Editing a nanobody against a diguanylate cyclase

The target is a diguanylate cyclase from Pseudomonadota, possibly just one domain of it: MNRTEQFRLLAKYNEWMNLKLYEAAASLPAEARQAERGAFFGSLHGTLQHIVAADTIWLRRFGSHARFADVLADCTALPQPPSLQGEEMEFEAMRARRVFLDRQILQWTDALGEDDLDQTLQYRSMNGSPGSRPMDGLLLHFFNHQTHHRGQATTLLSQAGADVGATDLLILVADI

The starting binder is a nanobody, numbered sequentially along its chain, as is the target: EVQLVESGGGLVQAGGSLRLSCVASGISVENAWLAWYRQPPGNERDWVATIFRSFKYYADSVKGRFTVSRDNAKNTLYLQMNSLEPEDTATYYCWDEINRIWGQGTLVTVSS

Predicted starting complex, target first:
């Protein structure tokens, strides 16, 4: 499995997991999603909102690169999130945004070539500091960050009594 | 100075239809992330539908009955509401996510 195939797999895993997380979250009353539980971003809702914000920030950065400008044009048209916590979103509106972002990520990784991964991305952090990093490393960060915070979200869901089901990436790896 | 002005609300019998309009000024609806929300009497605002470029999303409670659309030449967002039910009674608001601006709302009352 080459790098582009690995990132396509991670994009499919991302969508598969997000559909399950949001279905489980939708099964809870709004109060339970919003309850302060001491997580890094406070609540289940805050954790999901952070992932949406971080993904939006990164997709806008990736879309600023000439090689991705066309395929990510719909992402760069989104507003910059105001903070790492993201903009305040009603749950079902946030769920619709998650569906939008996952479609963009799938479309983007489907168009991804090995030459694209050899590029360097120049970008600015939220505080304006310049960054310059290898594209493949940044894609690893992008998907790893999602999985990290989804781990926090699945814990919060389990504590609230919601069943997410299977979470193993292995399920999407073809049995040879 | 972004402004959103809703219209088209009114009294309708269950099973009926209404078309709401949201006229925008100060932005172009073509590239805006625009949504309809509704606030039932005594309740919080609930998301109804979103339109962004070619993408449309709906709350489960309105799927198949409501259609969001826009007319770029008129700079107007629409909500076509069919098969209306009494639980659809609410004040309907247009929302611009990018500028974080609400319209004034338009009241829809669905009677039995």
């Amino acid at each position: 499995m080459n790098r582009t195939e690995q990132f396509r797999l991670l994009a499919k895993y991302n969508e598969w997991m997000n559909l399950k997380l949001y279905e489980a979250a939708a099964s809870l009353p709004a109060e339970a999603r919003q309850a302060e539980r001491g997580a890094f971003f406070g609540s289940l809702h805050g954790t999901l909102q952070h992932i949406v914000a971080a993904d939006t920030i990164w997709l806008r950065r990736f879309g600023s690169h000439a090689r991705f400008a066309d395929v990510l044009a719909d992402c760069t048209a989104l507003p910059q999130p105001p903070s790492l916590q993201g903009e305040e979103m009603e749950f079902e509106a946030m769920r619709a945004r998650r569906v939008f972002l996952d479609r963009q990520i799938l479309q983007w990784t489907d168009a991804l070539g090995e030459d694209d991964l050899d590029q360097t991305l120049q970008y600015r952090s939220m505080n304006g500091s310049p960054g310059s990093r290898p594209m493949d490393g940044l894609l690893l960060h992008f998907f790893n960050h999602q999985t990290h915070h989804r781990g926090q979200a699945t814990t919060l869901l389990s504590q609230a009594g919601a069943d997410v089901g299977a979470t193993d990436l292995l399920i999407l790896v073809a049995d040879i | 100075e972004v402004q959103l002005v809703e219209s088209g609300g009114g009294l309708v019998q269950a099973g009926g239809s209404l078309r709401l309009s949201c006229v925008a000024s100060g932005i172009s609806v073509e590239n805006a992330w625009l949504a309809w929300y509704r606030q039932p009497p005594g309740n919080e605002r609930d998301w109804v539908a979103t339109i962004f470029r070619s993408f449309k999303y709906y709350a489960d409670s309105v799927k198949g009955r409501f259609t969001v659309s826009r007319d770029n030449a008129k700079n107007t967002l629409y909500l076509q509401m069919n098969s209306l039910e009494p639980e659809d009674t609410a004040t309907y608001y247009c929302w611009d996510e990018i500028n974080r601006i609400w319209g004034q709302g338009t009241l829809v009352t669905v009677s039995s």

Every structure and outcome here comes from a prediction, and none from a lab measurement.

With Y57G, in the binder's CDR2 loop, the predicted association with the target improves greatly. The tyrosine lies against A96, V99 and F100, a hydrophobic patch on a target helix, while glycine has no side chain and makes no lasting contact. The patch does not go bare, though, because the binder's F55, already touching target F100, now reaches A96 and V99 too. The likely explanation is that removing the tyrosine lets a better placed ring cover this surface. Y57G becomes the reference, the design that later edits are made on and compared with.

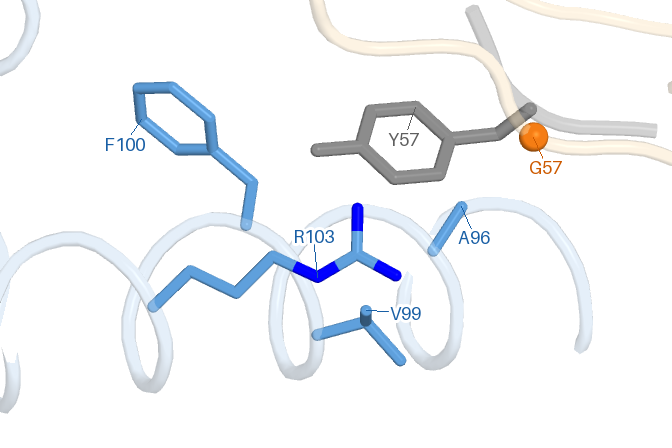
Y57G beside target A96, V99, F100 and R103, with the old side chain in gray, the new one in orange and the target's residues in blue. The close-ups each come from a single predicted structure, whose polar contacts are dashed; the description keeps to bonds found in a majority of the models.

The N31D variant, edited in CDR1, is predicted to bind about as well as the reference. Neither the asparagine nor the aspartate keeps up any contact with the target, so the added negative charge apparently has nothing to attract or repel. The reference keeps N31.

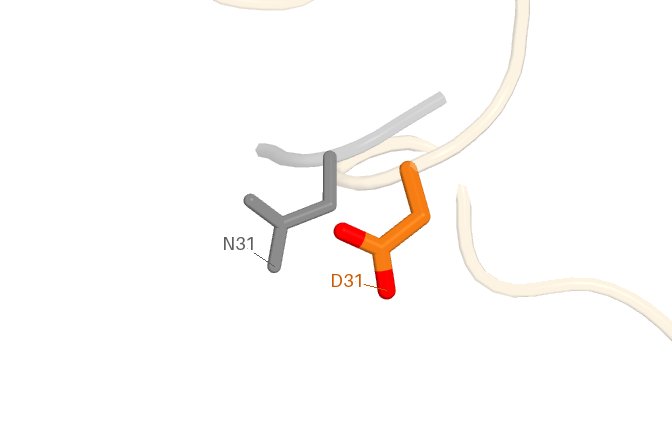
N31D, with no target residue near enough to be drawn.

Looking at F52S, in CDR2, the predicted binding verdict is favorable. The phenylalanine rests against target D74 and F100, whereas the serine donates a hydrogen bond to D74. A small hydroxyl is a more natural partner for a carboxylate than a nonpolar ring is, and the freed space seems to matter as well. The binder's W33 now settles against target D74 and A77 and hydrogen bonds to the D74 backbone.

There are losses too. W33 leaves target R97, and the binder's R53 gives up its side chain contact and salt bridge with D74. The trade comes out ahead, and F52S joins Y57G in the reference.

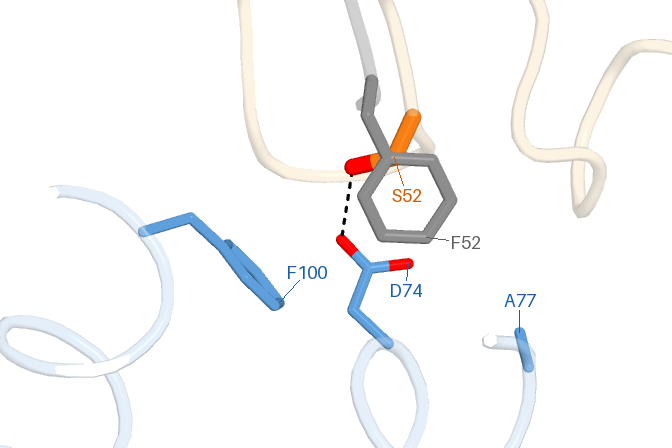
F52S with target D74, A77 and F100.

With S52P, the modelled association deteriorates sharply. The serine hydrogen bonds to target D74, but the proline variant cannot be placed on the target reliably, so there are no new contacts to read. Proline lacks the hydroxyl and restricts the backbone, and either could upset the way CDR2 meets D74. S52 stays.

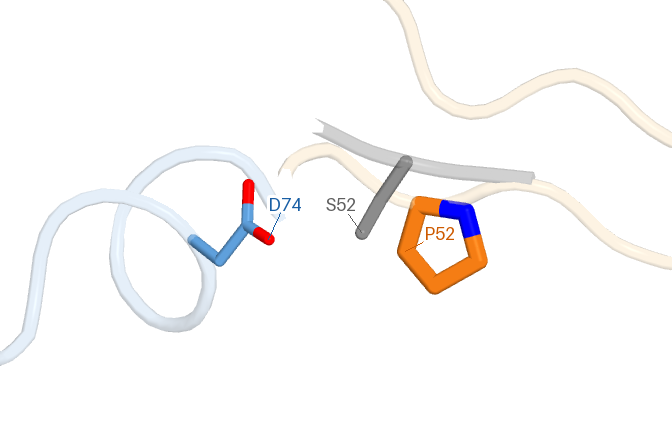
S52P laid onto the earlier design's pose, next to target D74.

The S54E variant, also in CDR2, is expected to bind worse. The binder's S54 holds target D74 through both its backbone and its side chain. Glutamate keeps the backbone hydrogen bond but loses the one from the hydroxyl, and the binder's W33 no longer rests against D74. Bringing a negative charge close to an aspartate may add to the cost. The edit is dropped.

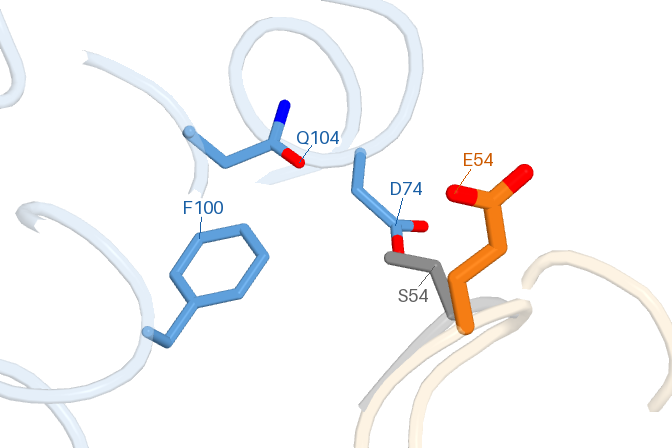
S54E with target D74, F100 and Q104.

For S54A, the computed verdict is unfavorable. The contacts change just as they do with glutamate: the backbone bond to target D74 survives, while the side chain bond and the snug fit of binder W33 against D74 are lost. Since alanine is small and uncharged, bulk and repulsion cannot account for both results. The missing hydroxyl is the simplest shared explanation, and the reference keeps S54.

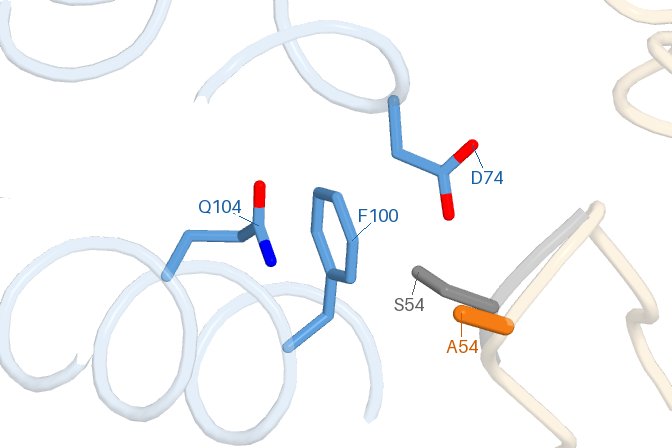
S54A with target D74, F100 and Q104.

With F55L, in CDR2, the predicted association becomes much poorer. The phenylalanine covers target A96, V99 and F100, and with leucine in its place no dependable binding arrangement emerges. Leucine is still hydrophobic, so that property alone does not seem to be enough. The patch probably needs the reach and flat face of the ring, especially with the binder's Y57 gone. F55 remains.

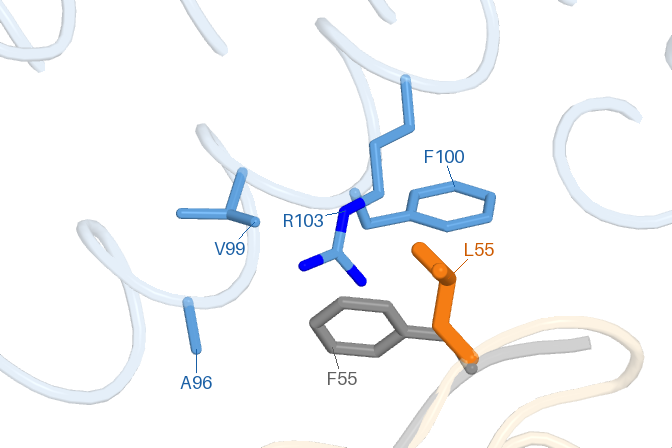
F55L laid onto the earlier design's pose, with target A96, V99, F100 and R103.

The F55P variant is predicted to bind far worse. Again the phenylalanine's contacts with target A96, V99 and F100 give way to a complex too uncertain to interpret. Proline may distort the loop, but the leucine result suggests that losing the aromatic ring is damaging enough by itself. The reference is unchanged.

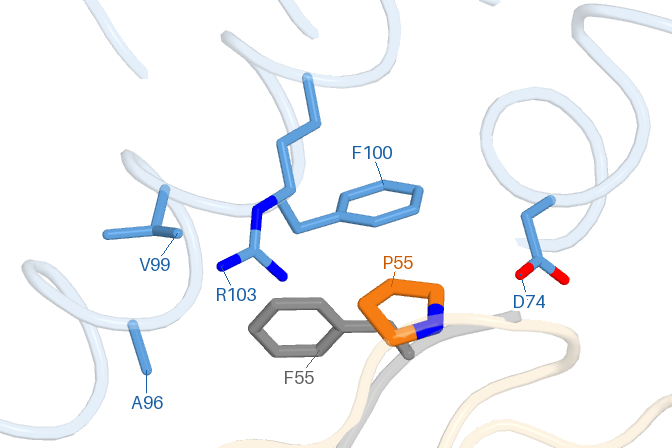
F55P laid onto the earlier design's pose, with target D74, A96, V99, F100 and R103.

Looking at S52R, the predicted verdict is strongly unfavorable. Arginine replaces the serine's hydrogen bond with a salt bridge to target D74 and lies against that residue. The binder's R53 also regains its bridge to D74, and F55 touches target R103. Meanwhile binder W33 shifts back toward target R97, losing its contacts with D74 and A77, including the backbone hydrogen bond.

This resembles the arrangement seen with phenylalanine at position 52. A large side chain here seems to keep the tryptophan from seating, and complementary charge does not make up for it. S52 is retained.

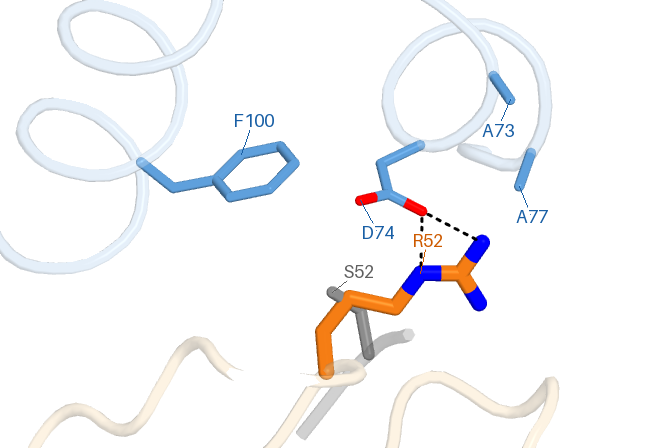
S52R with target A73, D74, A77 and F100.

With I98N, in CDR3, the modelled association improves. The isoleucine leans on target A77, while the asparagine hydrogen bonds to that residue's backbone. A77 sits where a target helix gives way to a loop, and backbone carbonyls at such helix ends are often free to accept a bond from an amide. That plausibly contributes to the gain. I98N enters the reference alongside Y57G and F52S.

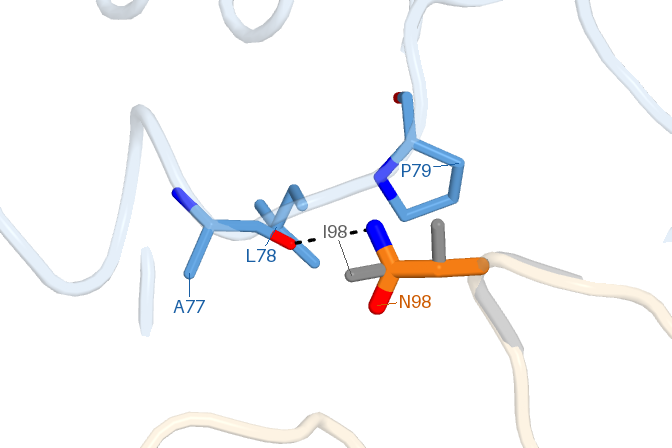
I98N with target A77, L78 and P79.

The W33Y variant, in CDR1, is expected to bind worse. Tryptophan spans target D74, A77, L78, R97 and F100 and hydrogen bonds to the D74 backbone. Tyrosine keeps L78, R97 and F100 and adds a hydrogen bond to R97, but lets go of D74 and A77.

The effects spread. The binder's S52 and S54 lose their hydrogen bonds to D74, and its E97 ends up near the like charge of target E87. Binder R53 picks up a salt bridge to D74 and F55 meets target R103, without offsetting the losses. The larger indole ring appears to help hold CDR2 in register, so W33 stays.

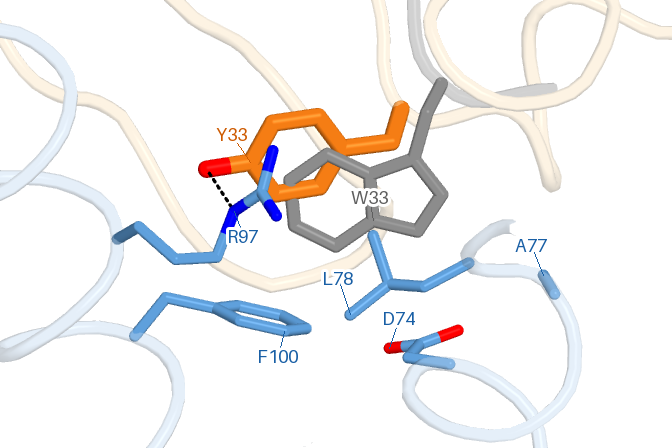
W33Y with target D74, A77, L78, R97 and F100.

For R53K, in CDR2, the computed verdict is neutral. In the reference, the arginine bonds to target D74 through its backbone rather than its charged tip. The lysine variant only grazes D74 at this position, with no clear penalty, which suggests that the arginine side chain is not essential. With nothing gained, R53 is kept.

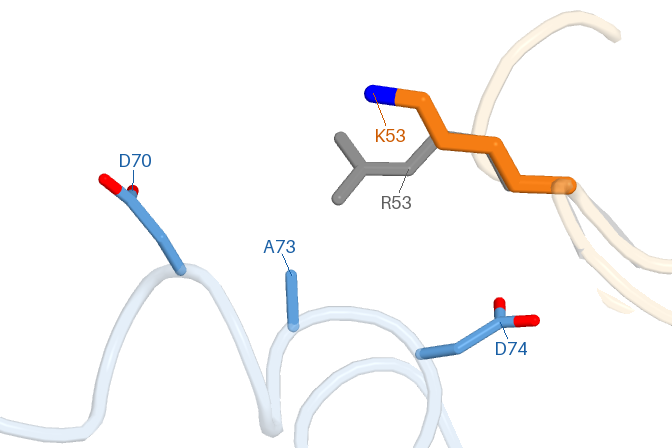
R53K with target D70, A73 and D74.

With N98P, the predicted association holds. The asparagine's hydrogen bond to the backbone of target A77 disappears, and the proline instead nestles against target P79. So that bond is not the only way to do well here: a compact nonpolar contact seems to serve equally. The contacts do not fully explain why isoleucine fares less well. N98 remains in the reference.

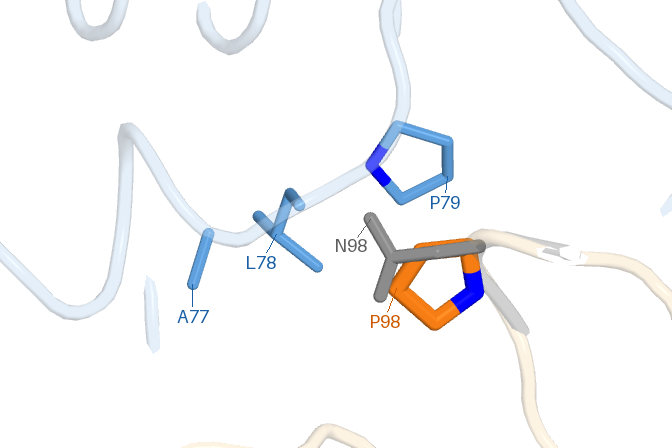
N98P with target A77, L78 and P79.

The E97L variant, in CDR3, is predicted to bind about as well as the reference. The binder's glutamate forms a salt bridge with target R97. Leucine gives that up and lies against target P79, which the binder's N98 now touches too. The added nonpolar contact may roughly balance the lost charge pair, and the edit is not carried forward.

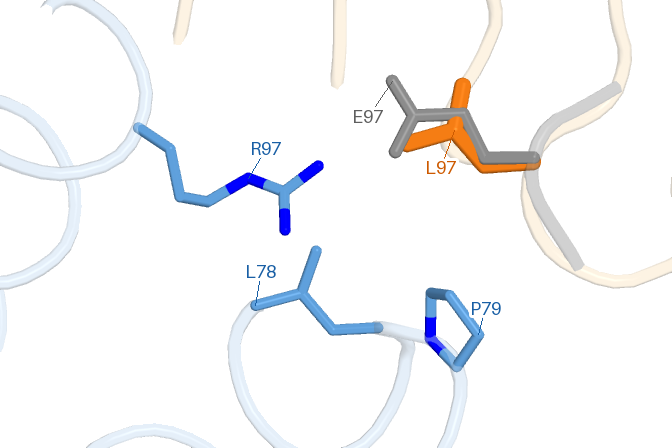
E97L with target L78, P79 and R97.

Looking at F55S, the predicted binding verdict is heavily unfavorable. Where phenylalanine covers target A96, V99 and F100, serine only brushes D74 and F100, and the binder's W33 also slips off D74. A small polar side chain cannot cover the hydrophobic patch, which fits the inference from leucine and proline that the ring is needed. F55 stays.

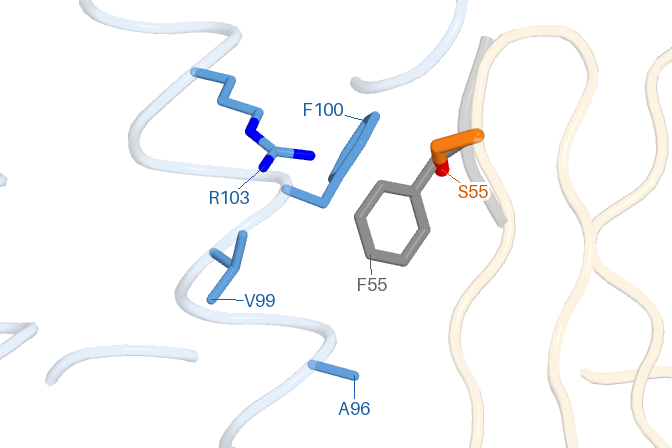
F55S with target A96, V99, F100 and R103.

The best design overall carries F52S, Y57G and I98N. It is predicted to bind far better than the starting nanobody, with a confidently modelled interface.

Its sequence is: EVQLVESGGGLVQAGGSLRLSCVASGISVENAWLAWYRQPPGNERDWVATISRSFKGYADSVKGRFTVSRDNAKNTLYLQMNSLEPEDTATYYCWDENNRIWGQGTLVTVSS

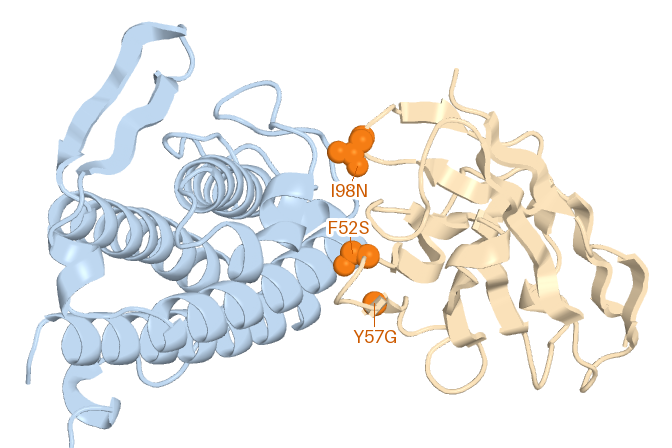
The whole final complex, with the target in pale blue, the binder in pale orange and the side chains that differ from the start as orange spheres.

For this target, the predictions favor a binder that covers the hydrophobic patch at A96, V99 and F100 and surrounds D74 with hydrogen bond donors. On the binder, that means phenylalanine at 55 with glycine at 57 to leave it room, serines at 52 and 54, and tryptophan at 33 to span the surface from target D74 to F100. In the binder's framework, W47 rests on target E92, A93 and A96, though no edit tests its importance.

There is more freedom elsewhere on the binder. Position 98 does better with asparagine than isoleucine and also takes proline, while 97 accepts glutamate or leucine, 53 arginine or lysine, and 31 asparagine or aspartate. The predictions argue against bulk or proline at 52, losing the hydroxyl at 54, shrinking the ring at 33 and giving up the ring at 55. They also argue against pursuing a salt bridge to target D74 at the expense of the close fit that the tryptophan and serines make around it.